Interviewer: The site on this Bacillota phosphoesterase is an exposed strand, with backbone groups available for hydrogen bonding and greasy side chains bordered by charges. How does a minibinder accommodate all three?

The target sequence: MRIVVMSDSHMMVSALLDIIERHKDNADLFLFLGDGNKDLDTALQLHPDIKIDRVSGNCDFMSDLPASKVIEFGGKKILFTHGHPYNVKYGYQMLCSEAKSISADIVLFGHTHIPYVETIDSIHYMNPGSARDGNYGIVDIEPSGILMYNAKI

The starting binder: RIVDLDARPRDDADGYRPRPPGYAFDDEVLNATLWDPNDDPAAALAMLARAEERDGVTFRPRR

Predicted starting complex, target first:
Amino acid sequence: MRIVVMSDSHMMVSALLDIIERHKDNADLFLFLGDGNKDLDTALQLHPDIKIDRVSGNCDFMSDLPASKVIEFGGKKILFTHGHPYNVKYGYQMLCSEAKSISADIVLFGHTHIPYVETIDSIHYMNPGSARDGNYGIVDIEPSGILMYNAKI
Amino acid sequence: RIVDLDARPRDDADGYRPRPPGYAFDDEVLNATLWDPNDDPAAALAMLARAEERDGVTFRPRR
């Protein structure tokens, strides 16, 4: 199973379109981590059939979306969040504490615009970076393991 | 088992081109991690190979 992770488009609709068009035939789920939900609304008019879930960032005015969600996908518990509620620009302690508290397997976050992958205490963290800069993330979940990597258009 | 990797666009992959002018070399090396819970090298390599072929990327062990 494959998740394509996008975040922080900041008015760059074309970046979201490029990522969606590249992966629409091989992604089982798209996740958008916030700060550009209006951009995503525009992109989805051209791709209404993709499976996608989303959260709000600190710059998403008038959004009814939560800042964080927990889902089960590919047999894994996934926390995805924009990251601003956990002060991720100042370190990951709050985010790591929440991930441990809920026994998350995978944690996806944005906000910093810094591509990042790391496993800490058996929890797998990714920041896809900013879609505005052409950065995104891929998470492959198989019975044999988990592959996560930062990708670029 | 956790395997830390570098992820690089494959120079000879379909549709891949040299990076655009103005990019710094340090921005070319993107990171990956592979979790192999069963310590099964053959399954892990097959997973990497599928991703490499699908996405036009090369994974290499991080130095």

Designer: All the structures and effects here are computed predictions, not measurements. The binder's second strand pairs with the target's, with N31, T33 and W35 making backbone hydrogen bonds to target N150, M148 and I146. Its helix and third strand cover target L147 and Y149, with salt bridges alongside. Each mutant is made from the best binder so far, the incumbent, and compared with it.

Interviewer: Could D55S with F59E cost the binder some of its grip?

Designer: Yes, the predicted grip loosens greatly. In the incumbent, D55 forms a salt bridge with target R2 and a hydrogen bond with target Y149, while F59 rests against target L147 and Y149. The mutant cannot be placed reliably. Losing a charge pair and putting a carboxylate on a greasy patch could both contribute.

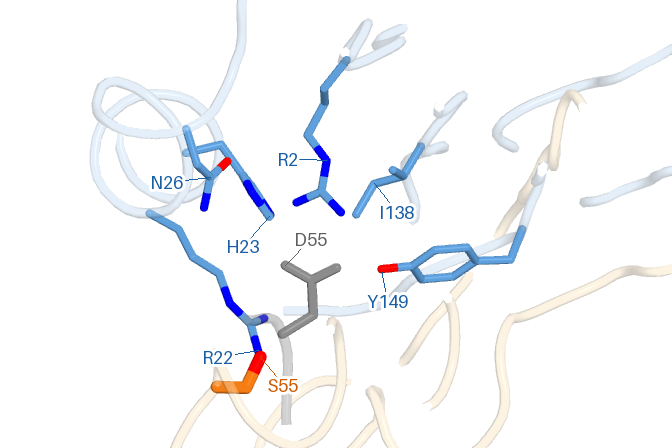
D55S overlaid on the earlier pose near target R2 and Y149, with the old side chain gray, the new one orange and target residues blue. The close-ups each come from a single predicted structure, whose polar contacts are dashed; the discussion ignores those that don't recur across predictions.

Interviewer: What's the effect of D55L on binding?

Designer: Negative, by prediction, and no dependable bound arrangement emerges. Leucine is close to aspartate in size but can neither pair with target R2 nor hydrogen-bond to target Y149, which suggests that this helix position needs its polar chemistry.

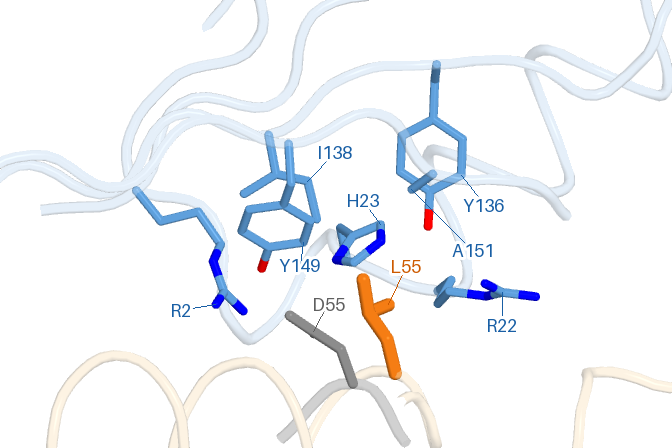
D55L beside target R2, I138 and Y149.

Interviewer: Is R50Q with F59R a neutral change as far as binding goes?

Designer: No, it's predicted to be highly detrimental, leaving the placement uncertain. Glutamine lacks the charge that R50, on the helix, offers target E142. Arginine brings charge to where F59 covers target L147 and Y149. Either substitution could be responsible.

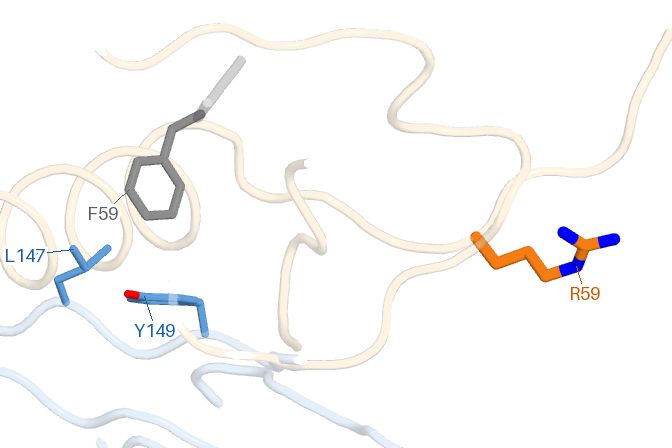
F59R overlaid on the earlier pose, with target L147 and Y149.

Interviewer: Is the L34W mutant a weaker or stronger partner?

Designer: Much weaker, the prediction suggests. L34 sits in the pairing strand against target L147. With tryptophan there is no trustworthy complex to inspect, but the large ring may fit poorly where leucine sits.

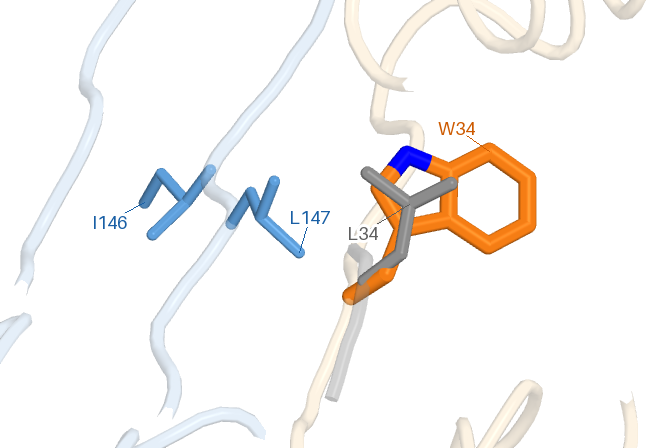
L34W next to target I146 and L147.

Interviewer: Is binding better after A32V with L34V, or not?

Designer: Not. It's predicted to be far worse, with no settled placement. In the incumbent, these strand residues touch target Y149 and L147 respectively. Valine generally suits strands, but it adds bulk at one position and shortens the reach at the other, so local fit may matter more.

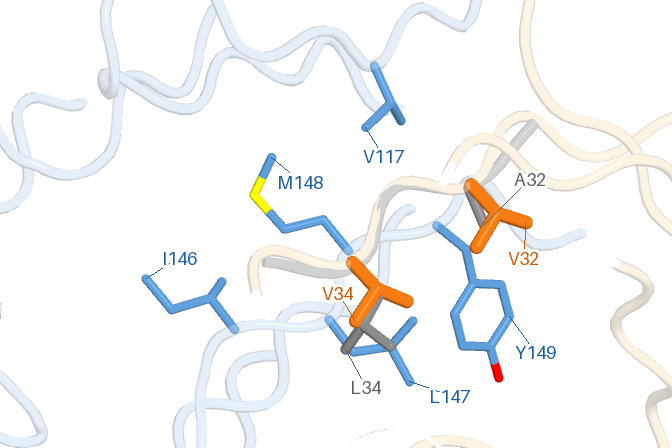
A32V and L34V opposite target L147, M148 and Y149.

Interviewer: Could W35K with M47Y weaken the binder's hold?

Designer: Yes, the modelled hold loosens sharply, and the docking becomes unreliable. W35 ordinarily lies against target H124 and I146, while M47 reaches from the helix to target D140, E142 and G145 through L147. One substitution trades a broad ring for a charge and the other a flexible chain for a rigid ring, and their effects cannot be separated.

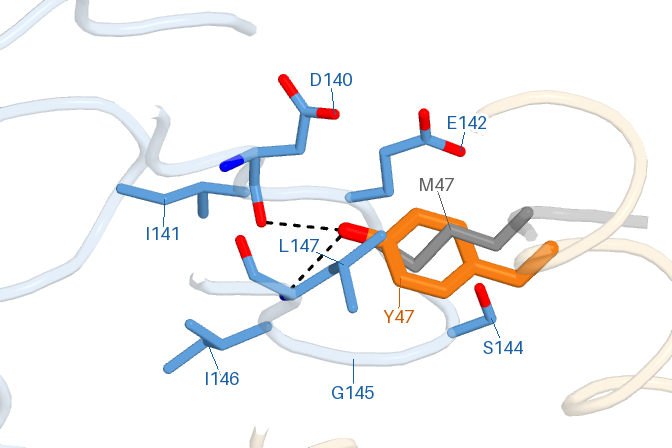
M47Y among target D140, E142, G145 and L147.

Interviewer: What does L48F do to binding?

Designer: Negative is the prediction. L48, on the helix, contacts target L147, and the mutant has no convincing bound position. Phenylalanine is also hydrophobic, so its size or flat shape is the likelier difficulty.

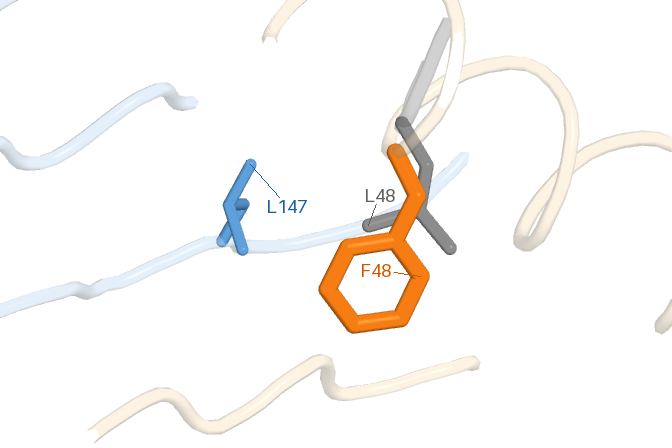
L48F beside target L147.

Interviewer: Is A7V neutral for binding?

Designer: No, it's computed to be beneficial, and this mutant becomes the incumbent. A7, in the first strand, only grazes target Y149 and N150. Valine's extra methyl groups settle against that tyrosine, plausibly filling a small gap. Binder R54 also gains a salt bridge with target D140.

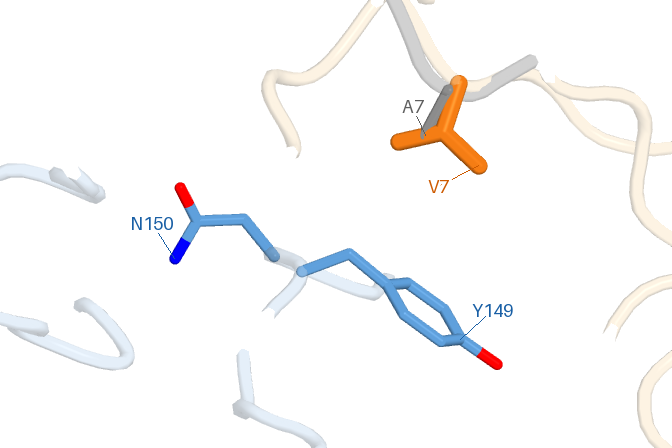
A7V near target Y149 and N150.

Interviewer: Does M47S make a weaker or stronger partner?

Designer: Weaker, it appears from the prediction. Serine makes a hydrogen bond to target E142 but gives up methionine's broad packing, and the bridge from binder R54 to target D140 disappears. The new bond apparently does not repay those losses.

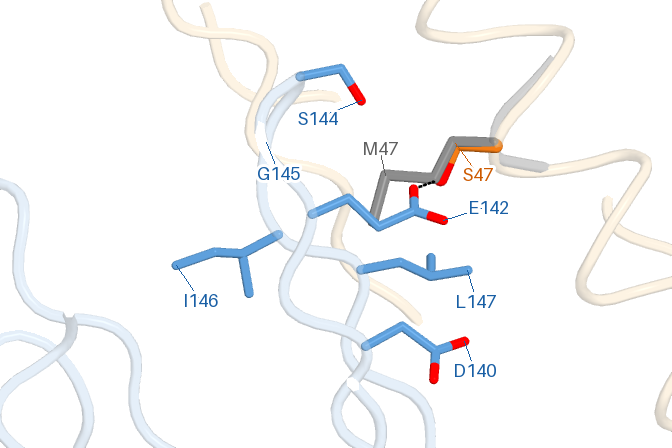
M47S with target D140, E142 and L147.

Interviewer: Is binding better after T33Y, or not?

Designer: Not. Predicted binding is worse. T33 leans on target M148. Tyrosine keeps that contact and the backbone bond, adds packing against target V117, E118 and H124, and hydrogen-bonds to target T119 and H124. The contacts don't explain the decline, so touching more of the target is no guarantee.

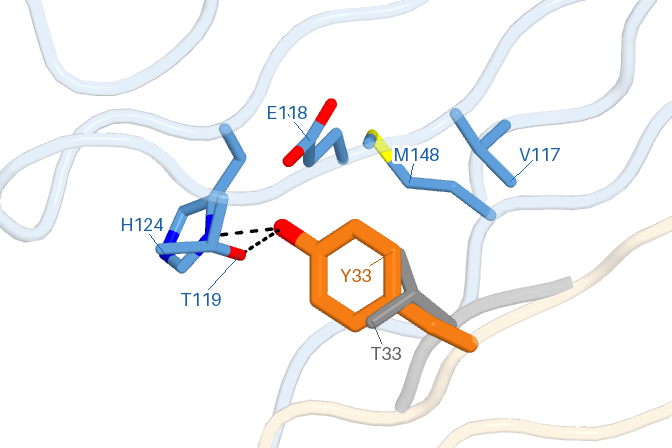
T33Y among target V117, E118, T119, H124 and M148.

Interviewer: Could W35V cost some grip?

Designer: Yes, the computed grip loosens. Valine still touches target H124 and I146 and preserves the backbone bond to the latter. It probably covers those neighbours less fully than tryptophan's broad ring does.

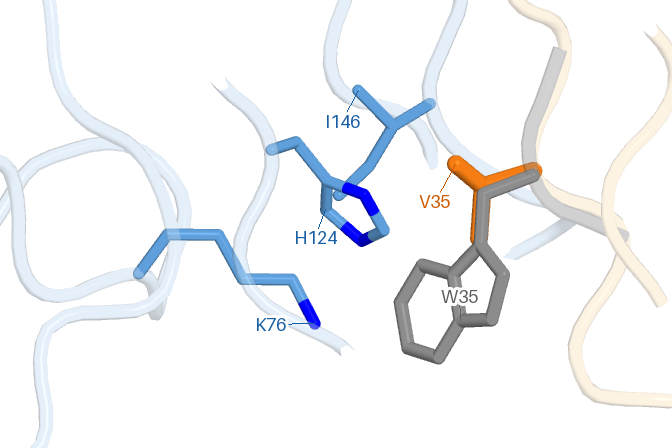
W35V near target K76, H124 and I146.

Interviewer: What's the effect of N31M?

Designer: Neutral, as predicted, so the incumbent stays. This strand position bonds to target N150 through its backbone, which methionine does too. Elsewhere, binder Y23 gains contact with target M12 and binder E28 loses contact with target K152, with little net effect.

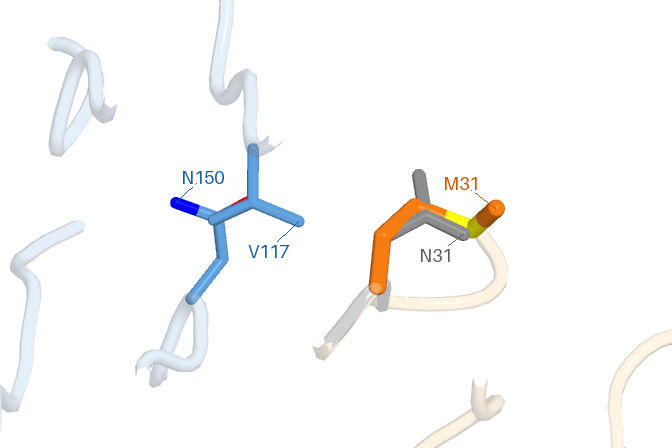
N31M beside target V117 and N150.

Interviewer: Is N31R with T33Q a neutral change?

Designer: No, it's expected to benefit binding, and both join V7 in the incumbent. R31 keeps the backbone bond to target N150. Q33 keeps the one to target M148, shifts its packing to target V117 and E118, and hydrogen-bonds to the backbone and side chain of target T119. In a binder loop, Y23 gains contacts with target S14 and D18, and F25 with target D133. Glutamine's flexible amide may suit that polar spot, but neither substitution is tested alone.

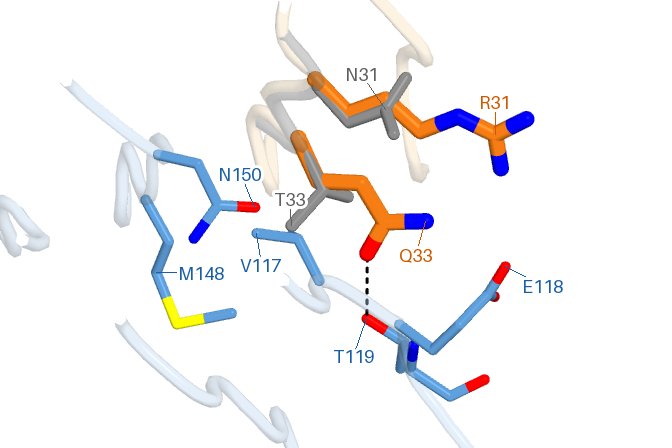
T33Q and N31R with target V117, E118, T119, M148 and N150.

Interviewer: Is the W35L mutant a weaker or stronger partner?

Designer: Weaker, as modelled. Like valine, leucine retains the contacts with target H124 and I146, while the binder loop around Y23 and F25 exchanges some of its own. Both smaller side chains fall short, which points to a preference for the large aromatic surface.

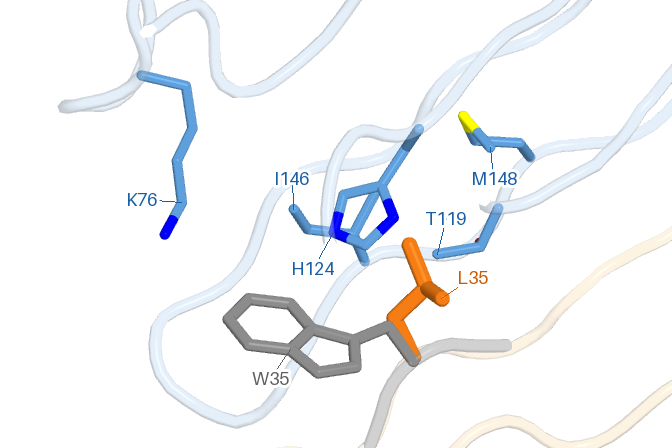
W35L near target H124, I146 and M148.

Interviewer: Does binding improve after M47I, or not?

Designer: It doesn't. The prediction is far worse. Isoleucine keeps no stable hold on the patch around target E142 and L147 that methionine covers. The binder shifts, and its P20 and Y23 lose contacts with target D18 and S14 respectively. Branching close to the backbone may be awkward in this particular arrangement.

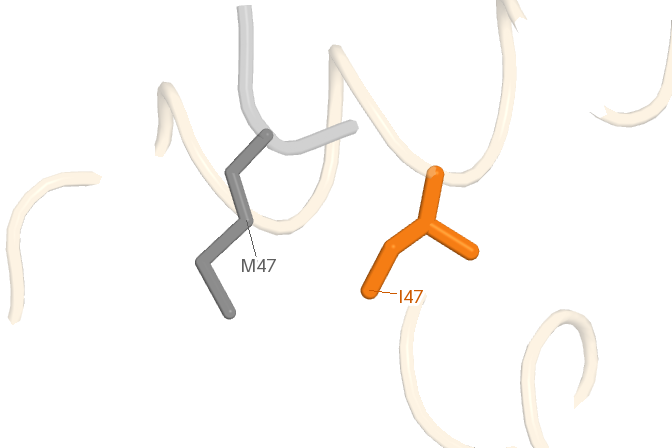
M47I with the old binder overlaid on the new pose and no target residue near enough to draw.

Interviewer: Could V7A with F59Y cost the binder some grip?

Designer: Yes, the expected grip loosens severely, and no credible placement remains. V7A undoes the earlier gain against target Y149, while F59Y adds a hydroxyl to the ring covering target L147 and Y149. Burying that hydroxyl could be costly, but its share of the loss is unknown.

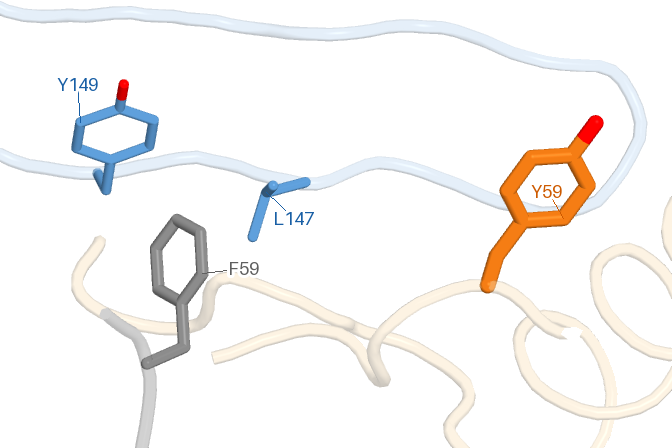
F59Y overlaid on the earlier pose beside target L147 and Y149.

Interviewer: What's the effect of F25A with M47I?

Designer: Neutral, by computation, so neither is carried forward. Alanine gives up the loop contacts of F25 with target D133, G134 and K152, while binder R19 gains hydrogen bonds to the backbone of target D133 and G134. Here I47 does nestle against target E142, S144, G145 and L147. Isoleucine can evidently fit in some settings, though the contacts leave unclear why F25A makes the difference.

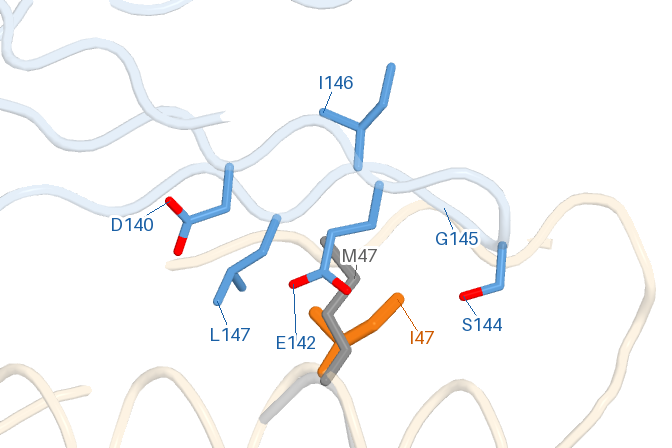
M47I among target E142, S144, G145 and L147.

Interviewer: Is L34W neutral when made in the present incumbent?

Designer: No, it's again predicted to be highly detrimental. This time tryptophan touches target L147, as leucine does, and binder N38 gains a hydrogen bond to the backbone of target P143. Those contacts don't account for the loss, although the same result in two backgrounds suggests a mismatch of shape.

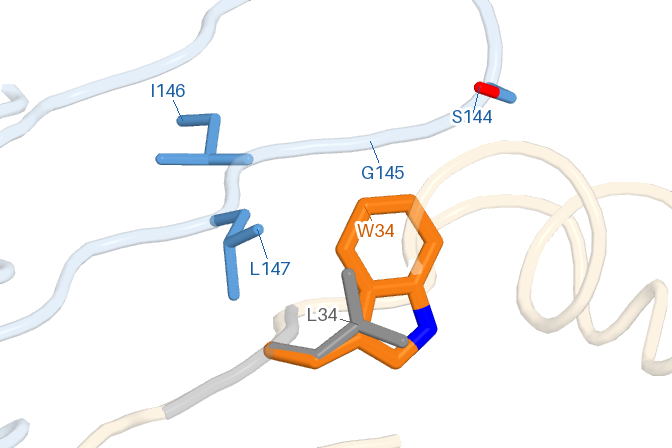
L34W beside target S144, G145, I146 and L147.

Interviewer: Which design comes out best overall?

Designer: The one carrying A7V, N31R and T33Q. It is predicted to bind far better than the starting design, and its interface is modelled with confidence.

Its sequence: RIVDLDVRPRDDADGYRPRPPGYAFDDEVLRAQLWDPNDDPAAALAMLARAEERDGVTFRPRR

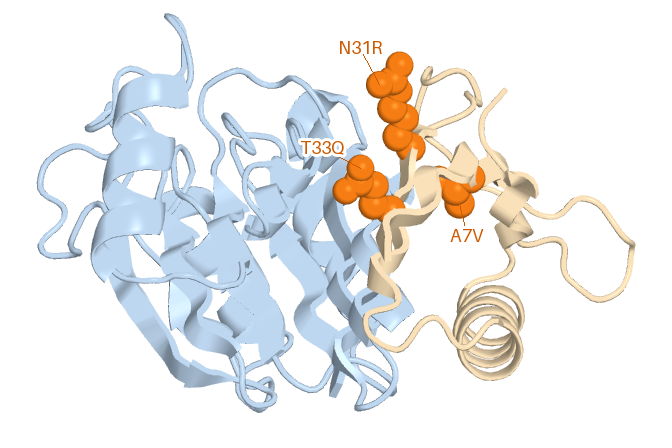
The whole final complex, with the target pale blue, the binder pale orange and the side chains changed by A7V, N31R and T33Q as orange spheres.

Interviewer: So what does this target want from a binder?

Designer: The predictions favor a strand paired through its backbone with target I146, M148 and N150, backed by closely fitted hydrophobic side chains. On the binder, that means leucines at 34 and 48 over target L147, valine at 7 and alanine at 32 against target Y149, and phenylalanine at 59 spanning both. Position 35 does best with broad tryptophan. Position 47 favors flexible methionine, with isoleucine tolerated only alongside F25A.

Around that core, they favor complementary polar groups: binder D55 facing target R2, binder R50 and R54 facing target E142 and D140, and binder Q33 reaching target T119. The evidence for R50, Q33, A32 and F59 comes from paired substitutions, so it is less direct. Position 31, which bonds through its backbone, looks more permissive.

The predictions argue against larger rings at 33, 34 or 48, small replacements at 35 or 47, removing the charge at 55, and probably adding one at 59. At this site they favor side chains of fitting size and shape over those that merely add contacts.